The target, a minor tail protein: MTIAVNATKEALAAAYAGQATHASLHTGNPGTTGANEVSGGGYARKPLTWTPGASDGATAAAQVEFDVPAGTYTHVGLWSALTGGVFVDLYDIPTDIVMSVAGKIRVTPTYTQS

The starting design, a 94-residue minibinder: STLAEKMAEIKEAAANLNEALSQVTNIEAKIALFEAFQKQVAKILADEDPGNAEVIITITEEPDGDGDDDRRRRRLRFFLKIGDFELETEFFFN

The site lay mainly along target residues Tyr91 to Thr110. The binder's first strand paired with a target strand through backbone hydrogen bonds to Lys104 and Arg106, while its second helix lay against target residues Thr95 to Val98. All structures and binding effects described here were inferred by computation, and none was measured.

## Round 1: A53M, I59T and F93P

In the binder's first strand, Ala53 touched target Val101, and Ile59 sat against target Ile93, Ile97 and Val107. Phe93, in its third strand, rested on target Pro94. With all three replaced, predicted affinity fell sharply, and the variant could not be placed reliably on the target. Polar threonine may have suited that greasy cluster poorly, and proline may have disturbed the third strand.

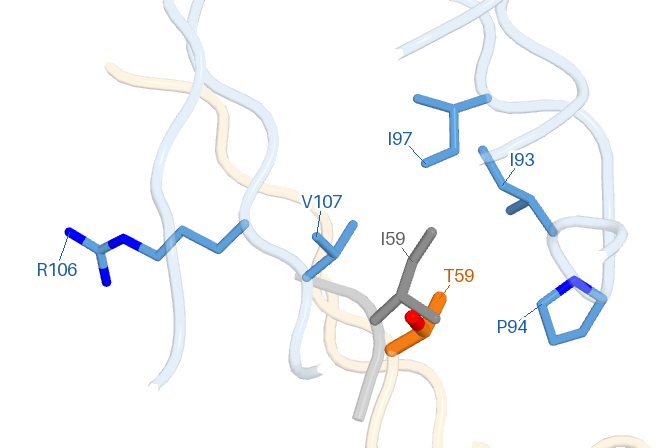
I59T beside target Ile93, Ile97 and Val107, with the old side chain in gray, the new one in orange and target residues in blue. The close-ups each come from a single predicted structure, whose polar contacts are dashed; the text goes by what most predictions agree on, which may be fewer bonds.

## Round 2: Q38M and I56E

From the binder's second helix, Gln38 hydrogen-bonded to the target backbone at Asp96 and Val98. Binder Ile56 lay against target Lys104 and Arg106. This pair of substitutions ranked far lower than the start, with no dependable bound structure. Methionine cannot reproduce glutamine's hydrogen bonds, and any attraction between the new glutamate and the basic target residues apparently did not compensate.

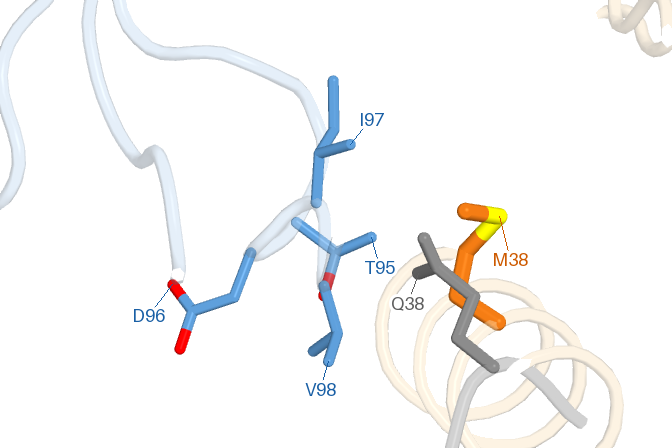
Q38M alongside target residues Thr95 to Val98.

## Round 3: Q38L, I56W and I57Y

Binder Gln38 and Ile56 changed again, joined by Ile57, whose side chain met target Ile97 and Met99. Predicted affinity fell steeply, and the binding geometry became uncertain. Leucine removed the polar tip at position 38, and the large aromatic rings may have crowded the paired strands.

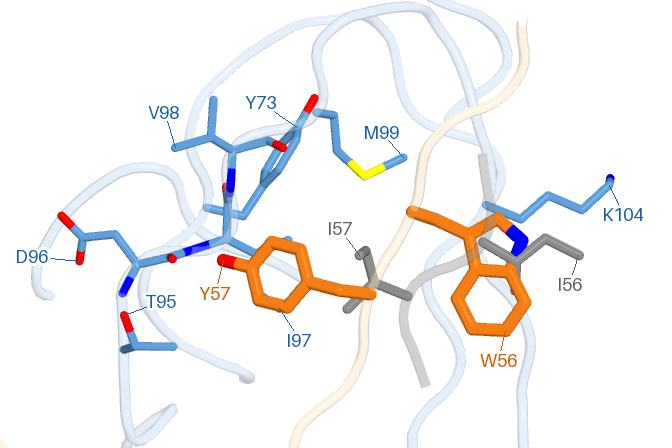
I57Y and I56W, overlaid on the starting pose, near target Ile97, Met99 and Lys104.

## Round 4: Q38M and T58W

Here the hydrogen-bonding Gln38 was replaced along with Thr58, a binder strand residue touching target Arg106. The variant ranked far lower and had no clear placement. Either the missing amide or the bulk of tryptophan could have been responsible.

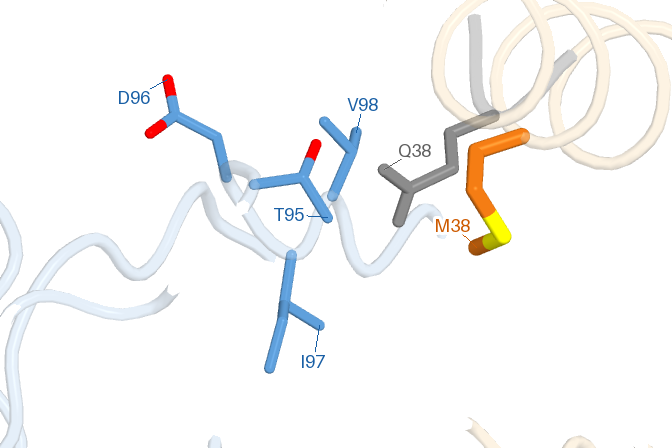
Q38M near target Asp96, Ile97 and Val98.

## Round 5: Q38K and I59V

Lysine replaced the binder's Gln38 beside the target backbone, while valine shortened its Ile59 against target Ile93, Ile97 and Val107. A large fall in predicted affinity followed, leaving no trustworthy contacts to inspect. Lysine can donate hydrogen bonds but, unlike glutamine, cannot also accept them when charged. Valine may also have left the hydrophobic patch underfilled.

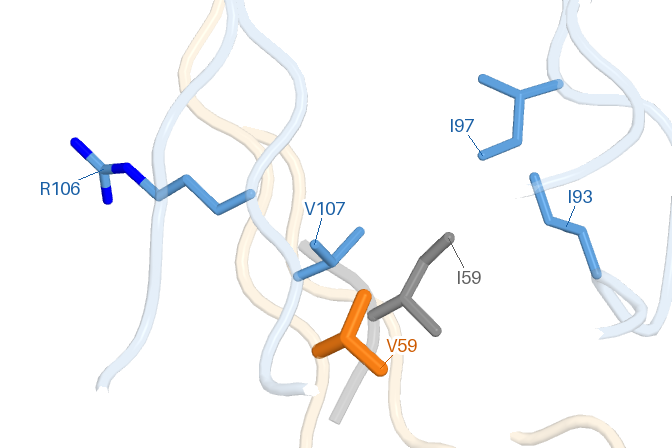
I59V, superimposed on the starting pose, with target Ile93, Ile97, Arg106 and Val107.

## Round 6: F34L, Q38K and F93V

Q38K was next combined with smaller side chains at binder Phe34, which touched target Thr95, and binder Phe93, which touched target Pro94. The design ranked far lower than the start, and no convincing complex emerged. Removing both rings plausibly thinned the packing around this target loop, on top of the loss of glutamine.

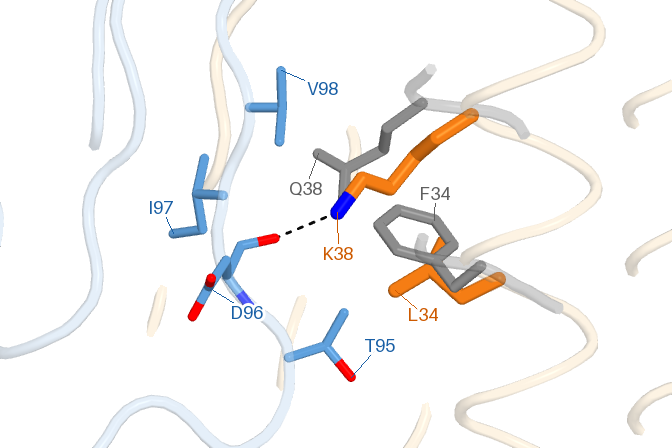
Q38K and F34L facing target residues Thr95 to Val98.

## Round 7: Q38V, L45N and F93Y

These substitutions altered the binder's Gln38, its Leu45, which only grazed target Ser100, and its Phe93 beside target Pro94. Predicted affinity fell a long way, with no settled binding arrangement, so the start remained the current lead. Valine's side chain cannot hydrogen-bond, and both valine and asparagine are relatively poor helix formers, which may have unsettled the second helix.

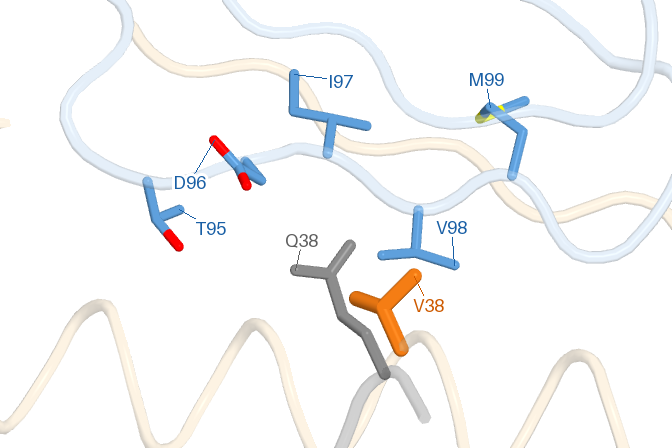
Q38V, laid onto the starting pose, beside target residues Thr95 to Met99.

## Round 8: A42E, A53I and R74F

Ala42, in the binder's second helix, lightly brushed target Val98 and Ser100. Binder Ala53 met target Val101, and Arg74, in the binder's second strand, lay on target Pro94. Predicted affinity rose sharply with these substitutions, making this variant the current lead.

Glu42 now rested against target Ser100, while Ile53 and Phe74 kept their predecessors' partners. Target Val101 gained contact with binder Pro50 and lost it with Val55, and binder Glu35 lost a hydrogen bond to target Thr95. Better nonpolar cover for target Val101 and Pro94 is a plausible explanation, though no substitution was tested alone.

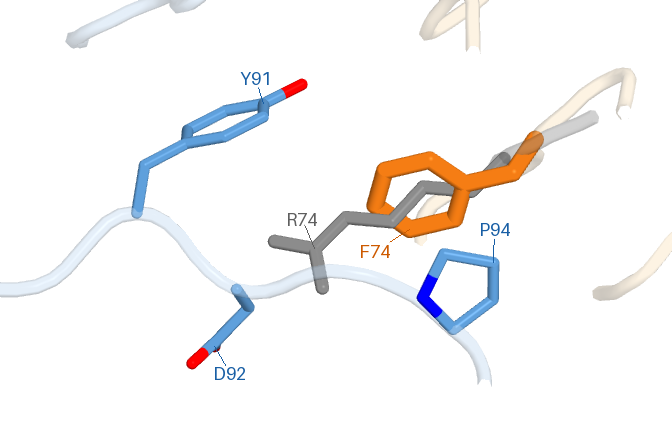
R74F with target Tyr91, Asp92 and Pro94.

## Round 9: E61N and F93L

In the current lead, first-strand Glu61 hydrogen-bonded to target Tyr91 and Thr110, and binder Phe93 touched target Pro94 and Thr95. The variant ranked lower and was set aside. Asn61 retained only the bond to Thr110, Leu93 kept the same neighbors, and binder Ile59 lost a contact with target Pro94. The shorter asparagine may have been unable to reach Tyr91, although losing the aromatic ring could also have mattered.

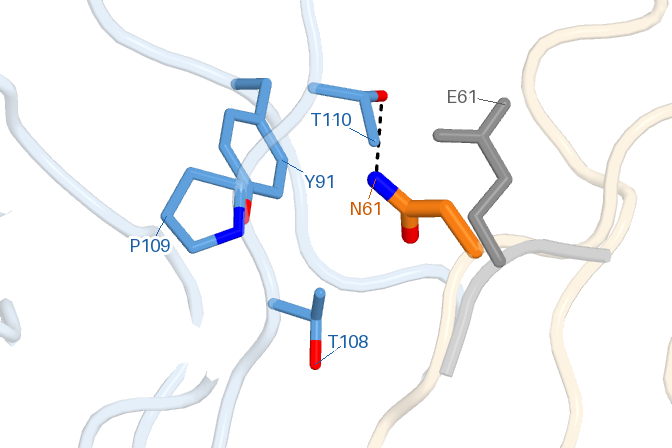
E61N near target Tyr91, Thr108 and Thr110.

## Round 10: E42A and V55P

Binder Glu42, resting on target Ser100, returned to alanine. Proline replaced binder Val55, which touched target Met99 and shared a backbone hydrogen bond with target Lys104. This design ranked higher and became the current lead.

Pro55 nestled against target Met99, Val101, Ala102 and Gly103, whereas Ala42 hardly reached Ser100. Proline often disrupts strands because it lacks a backbone NH, but here the bond to Lys104 survived, presumably through the proline carbonyl. The ring's fit against the target loop may explain the gain, though the change at position 42 could have contributed.

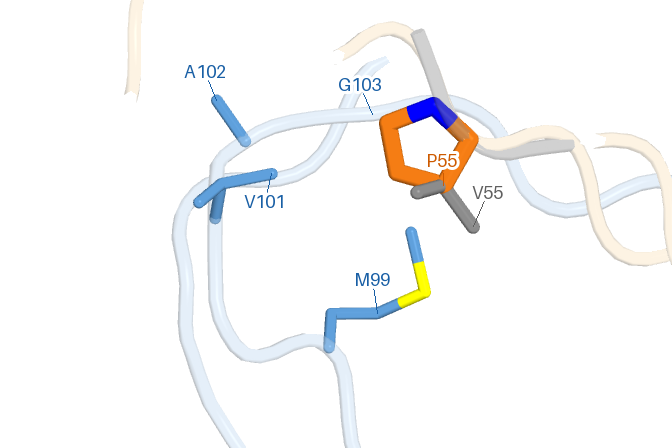
V55P beside target Met99, Val101, Ala102 and Gly103.

## Round 11: I57L and F74R

The binder's Ile57, against target Ile97, became leucine, and its Phe74, on target Pro94, reverted to arginine. Predicted affinity fell far below that of the current lead, and the bound structure was unreliable. Leucine branches farther from the backbone than isoleucine and may have fitted the paired strand less well, while arginine put a charge back beside a nonpolar ring.

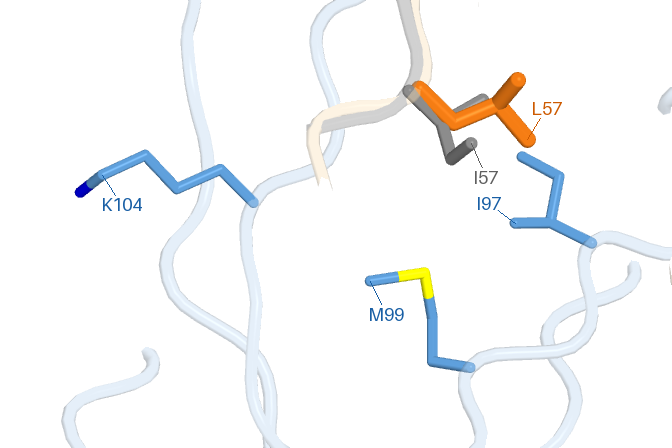
I57L with target Ile97, Met99 and Lys104.

## Round 12: I57D and R77Y

This round changed binder Ile57, beside target Ile97, and binder Arg77, which sat near the similarly charged target Arg106. The result ranked far lower, with no well-defined position on the target. The cost of placing aspartate against a hydrophobic surface probably outweighed any relief of charge repulsion.

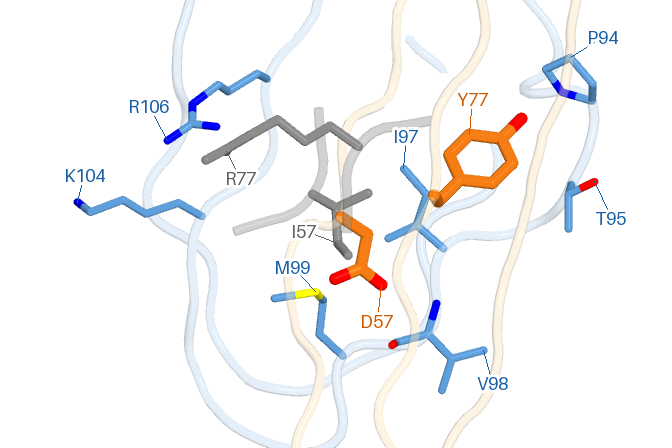
I57D and R77Y among target residues including Ile97, Met99 and Arg106.

## Round 13: A42K and L76K

Both binder residues made only glancing contacts, Ala42 with target Ser100 and Leu76 with target Thr95 and Ile97. With lysine at each, predicted affinity fell heavily and no credible complex was obtained. Such light contacts do not explain the size of the loss, though a charge at position 76 might have disturbed the binder's own packing.

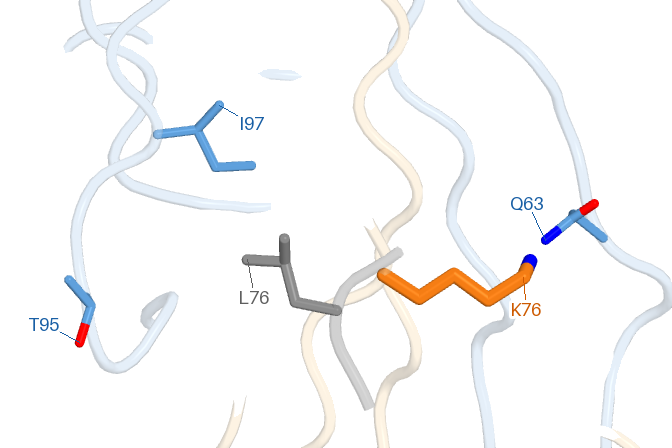
L76K near target Gln63, Thr95 and Ile97.

## Round 14: Q38M and P55D

Binder Gln38 still bonded to the target backbone at Asp96 and Val98, and binder Pro55 lay against the target loop around Val101. Replacing both gave a design that ranked lower than the current lead.

Met38 touched Val98 but made neither hydrogen bond. Asp55 kept target Met99 and the backbone bond to target Lys104 while losing Val101, Ala102 and Gly103. New contacts from binder Glu35 to target Asp96 and binder Ile57 to target Met99 apparently could not offset those losses.

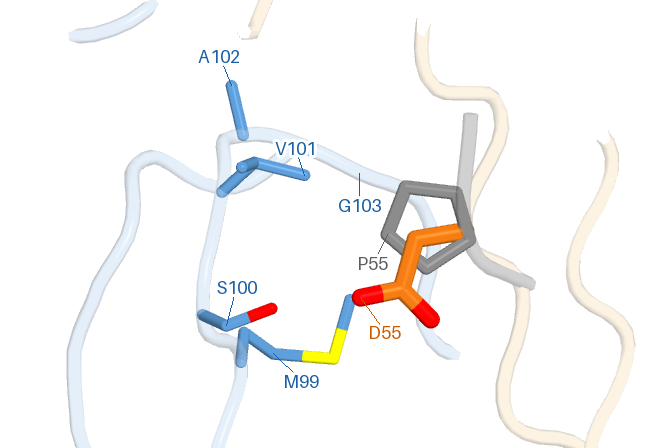
P55D along target residues Met99 to Gly103.

## Round 15: F74L and L76I

Both substitutions lay in the binder's second strand, where Phe74 covered target Pro94 and Leu76 skimmed target Thr95 and Ile97. Predicted affinity rose, and the variant took over as the current lead.

The new side chains kept the same partners, but contacts appeared elsewhere: binder Ile31, Ile57 and Ile59 reached target Pro94, Met99 and Val107, respectively. Binder Glu61 lost its hydrogen bond to target Thr110. Together, the substitutions may have let the hydrophobic surfaces settle closer.

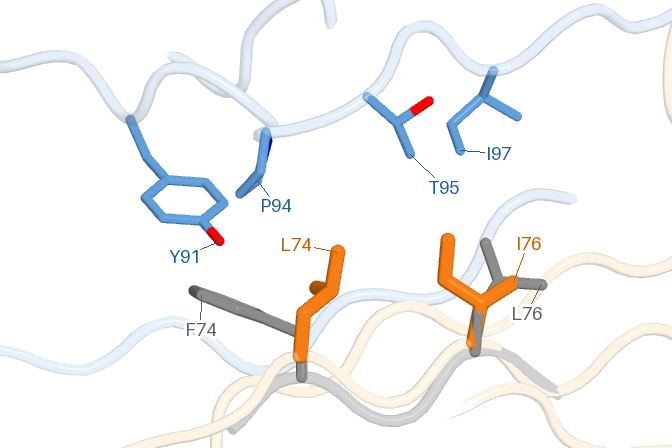
F74L and L76I with target Tyr91, Pro94, Thr95 and Ile97.

## Round 16: A42L, R72K and L74A

Binder Ala42 and Arg72 just reached target Ser100 and Thr110, respectively, while binder Leu74 sat on target Pro94. This combination ranked lower. Leu42 made fuller contact with Ser100, and Lys72 had no consistent partner. Ala74 still touched Pro94, but binder Ile31 no longer did. Thinner cover over that proline may have been the cost, despite a new contact between binder Phe93 and target Thr95.

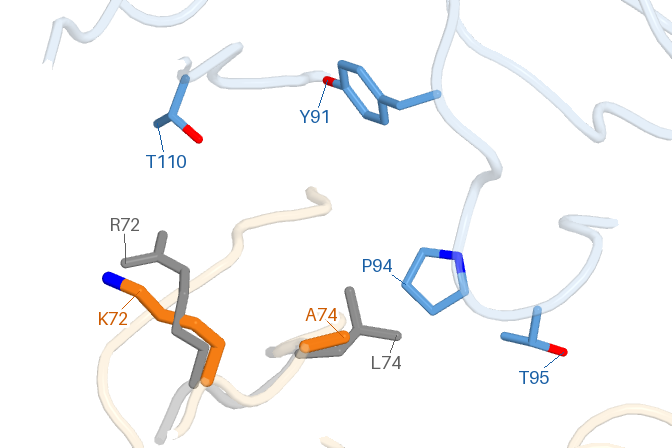
L74A and R72K near target Tyr91, Pro94, Thr95 and Thr110.

## Round 17: E35H and Q38W

In the binder's second helix, Glu35 hydrogen-bonded to target Thr95 and the backbone of target Asp96, despite that residue's matching charge. Binder Gln38 held the target backbone at Asp96 and Val98. Predicted affinity fell markedly when both were replaced.

His35 bonded only to the Thr95 backbone, and Trp38 leaned on Val98 without hydrogen bonding. The helix had lost most of its polar attachment, the likeliest reason for the decline.

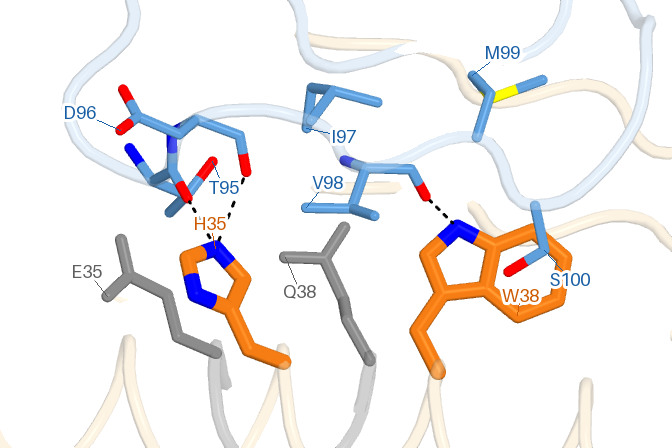
Q38W and E35H opposite target residues Thr95 to Ser100.

## Round 18: F34L, I56L and I59V

Nonpolar replacements were made at binder Phe34, on target Thr95; binder Ile56, on target Lys104 and Arg106; and binder Ile59, on target Ile93, Ile97 and Val107. The variant ranked far lower than the current lead.

Both leucines kept the earlier partners. Val59 retained Ile97 and its backbone bond to Arg106 but lost target Ile93 and Val107. That suggests valine was too short, consistent with round 5, although neither round isolated it.

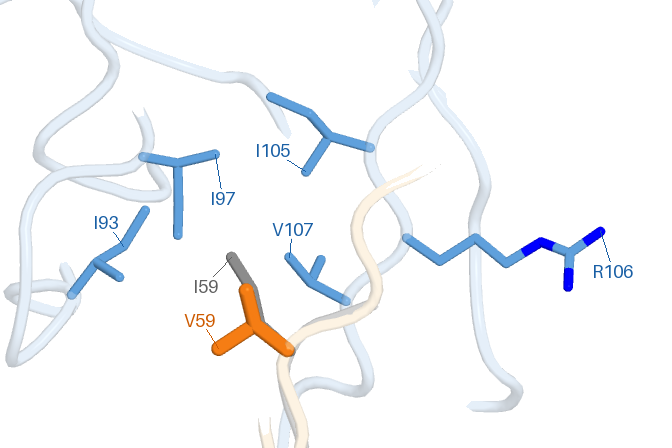
I59V beside target Ile93, Ile97, Ile105, Arg106 and Val107.

## The final design

The best design overall came from round 15: STLAEKMAEIKEAAANLNEALSQVTNIEAKIALFEAFQKQVAKILADEDPGNIEPIITITEEPDGDGDDDRRRLRIRFFLKIGDFELETEFFFN

It carried A53I, V55P, R74L and L76I relative to the start, ranked far higher than that design, and had a confidently predicted interface.

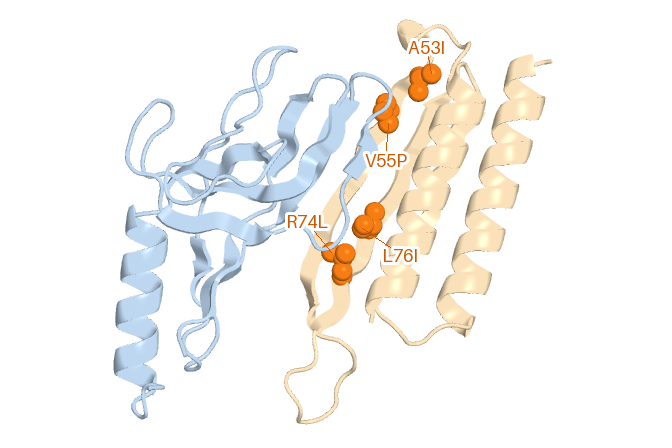
The final complex, with the target in pale blue, the binder in pale orange and side chains that differ from the start as orange spheres.

## What this target wants

The predictions favored a binder strand paired with the target backbone at Lys104 and Arg106. Along that strand, they favored isoleucine at binder positions 57 and 59 to cover target Ile93, Ile97, Met99 and Val107, with binder Ile56 and Thr58 lying against the target's basic side chains. Around target Val101, the best design used Ile53 and Pro55, and over target Pro94 it used a medium-sized nonpolar residue, Leu74, with Ile76 nearby.

On the binder's helix, the favored arrangement combined nonpolar Ile31 and Phe34 with hydrogen bonds from Glu35 and Gln38. Every variant lacking Gln38 ranked lower, though each carried other substitutions too.

With the same caveat about combined changes, the predictions argued against charges at binder positions 55, 56, 57 and 76, bulky aromatics at 56 to 58, a shorter side chain at 59, alanine or arginine at 74, and replacing binder Phe93.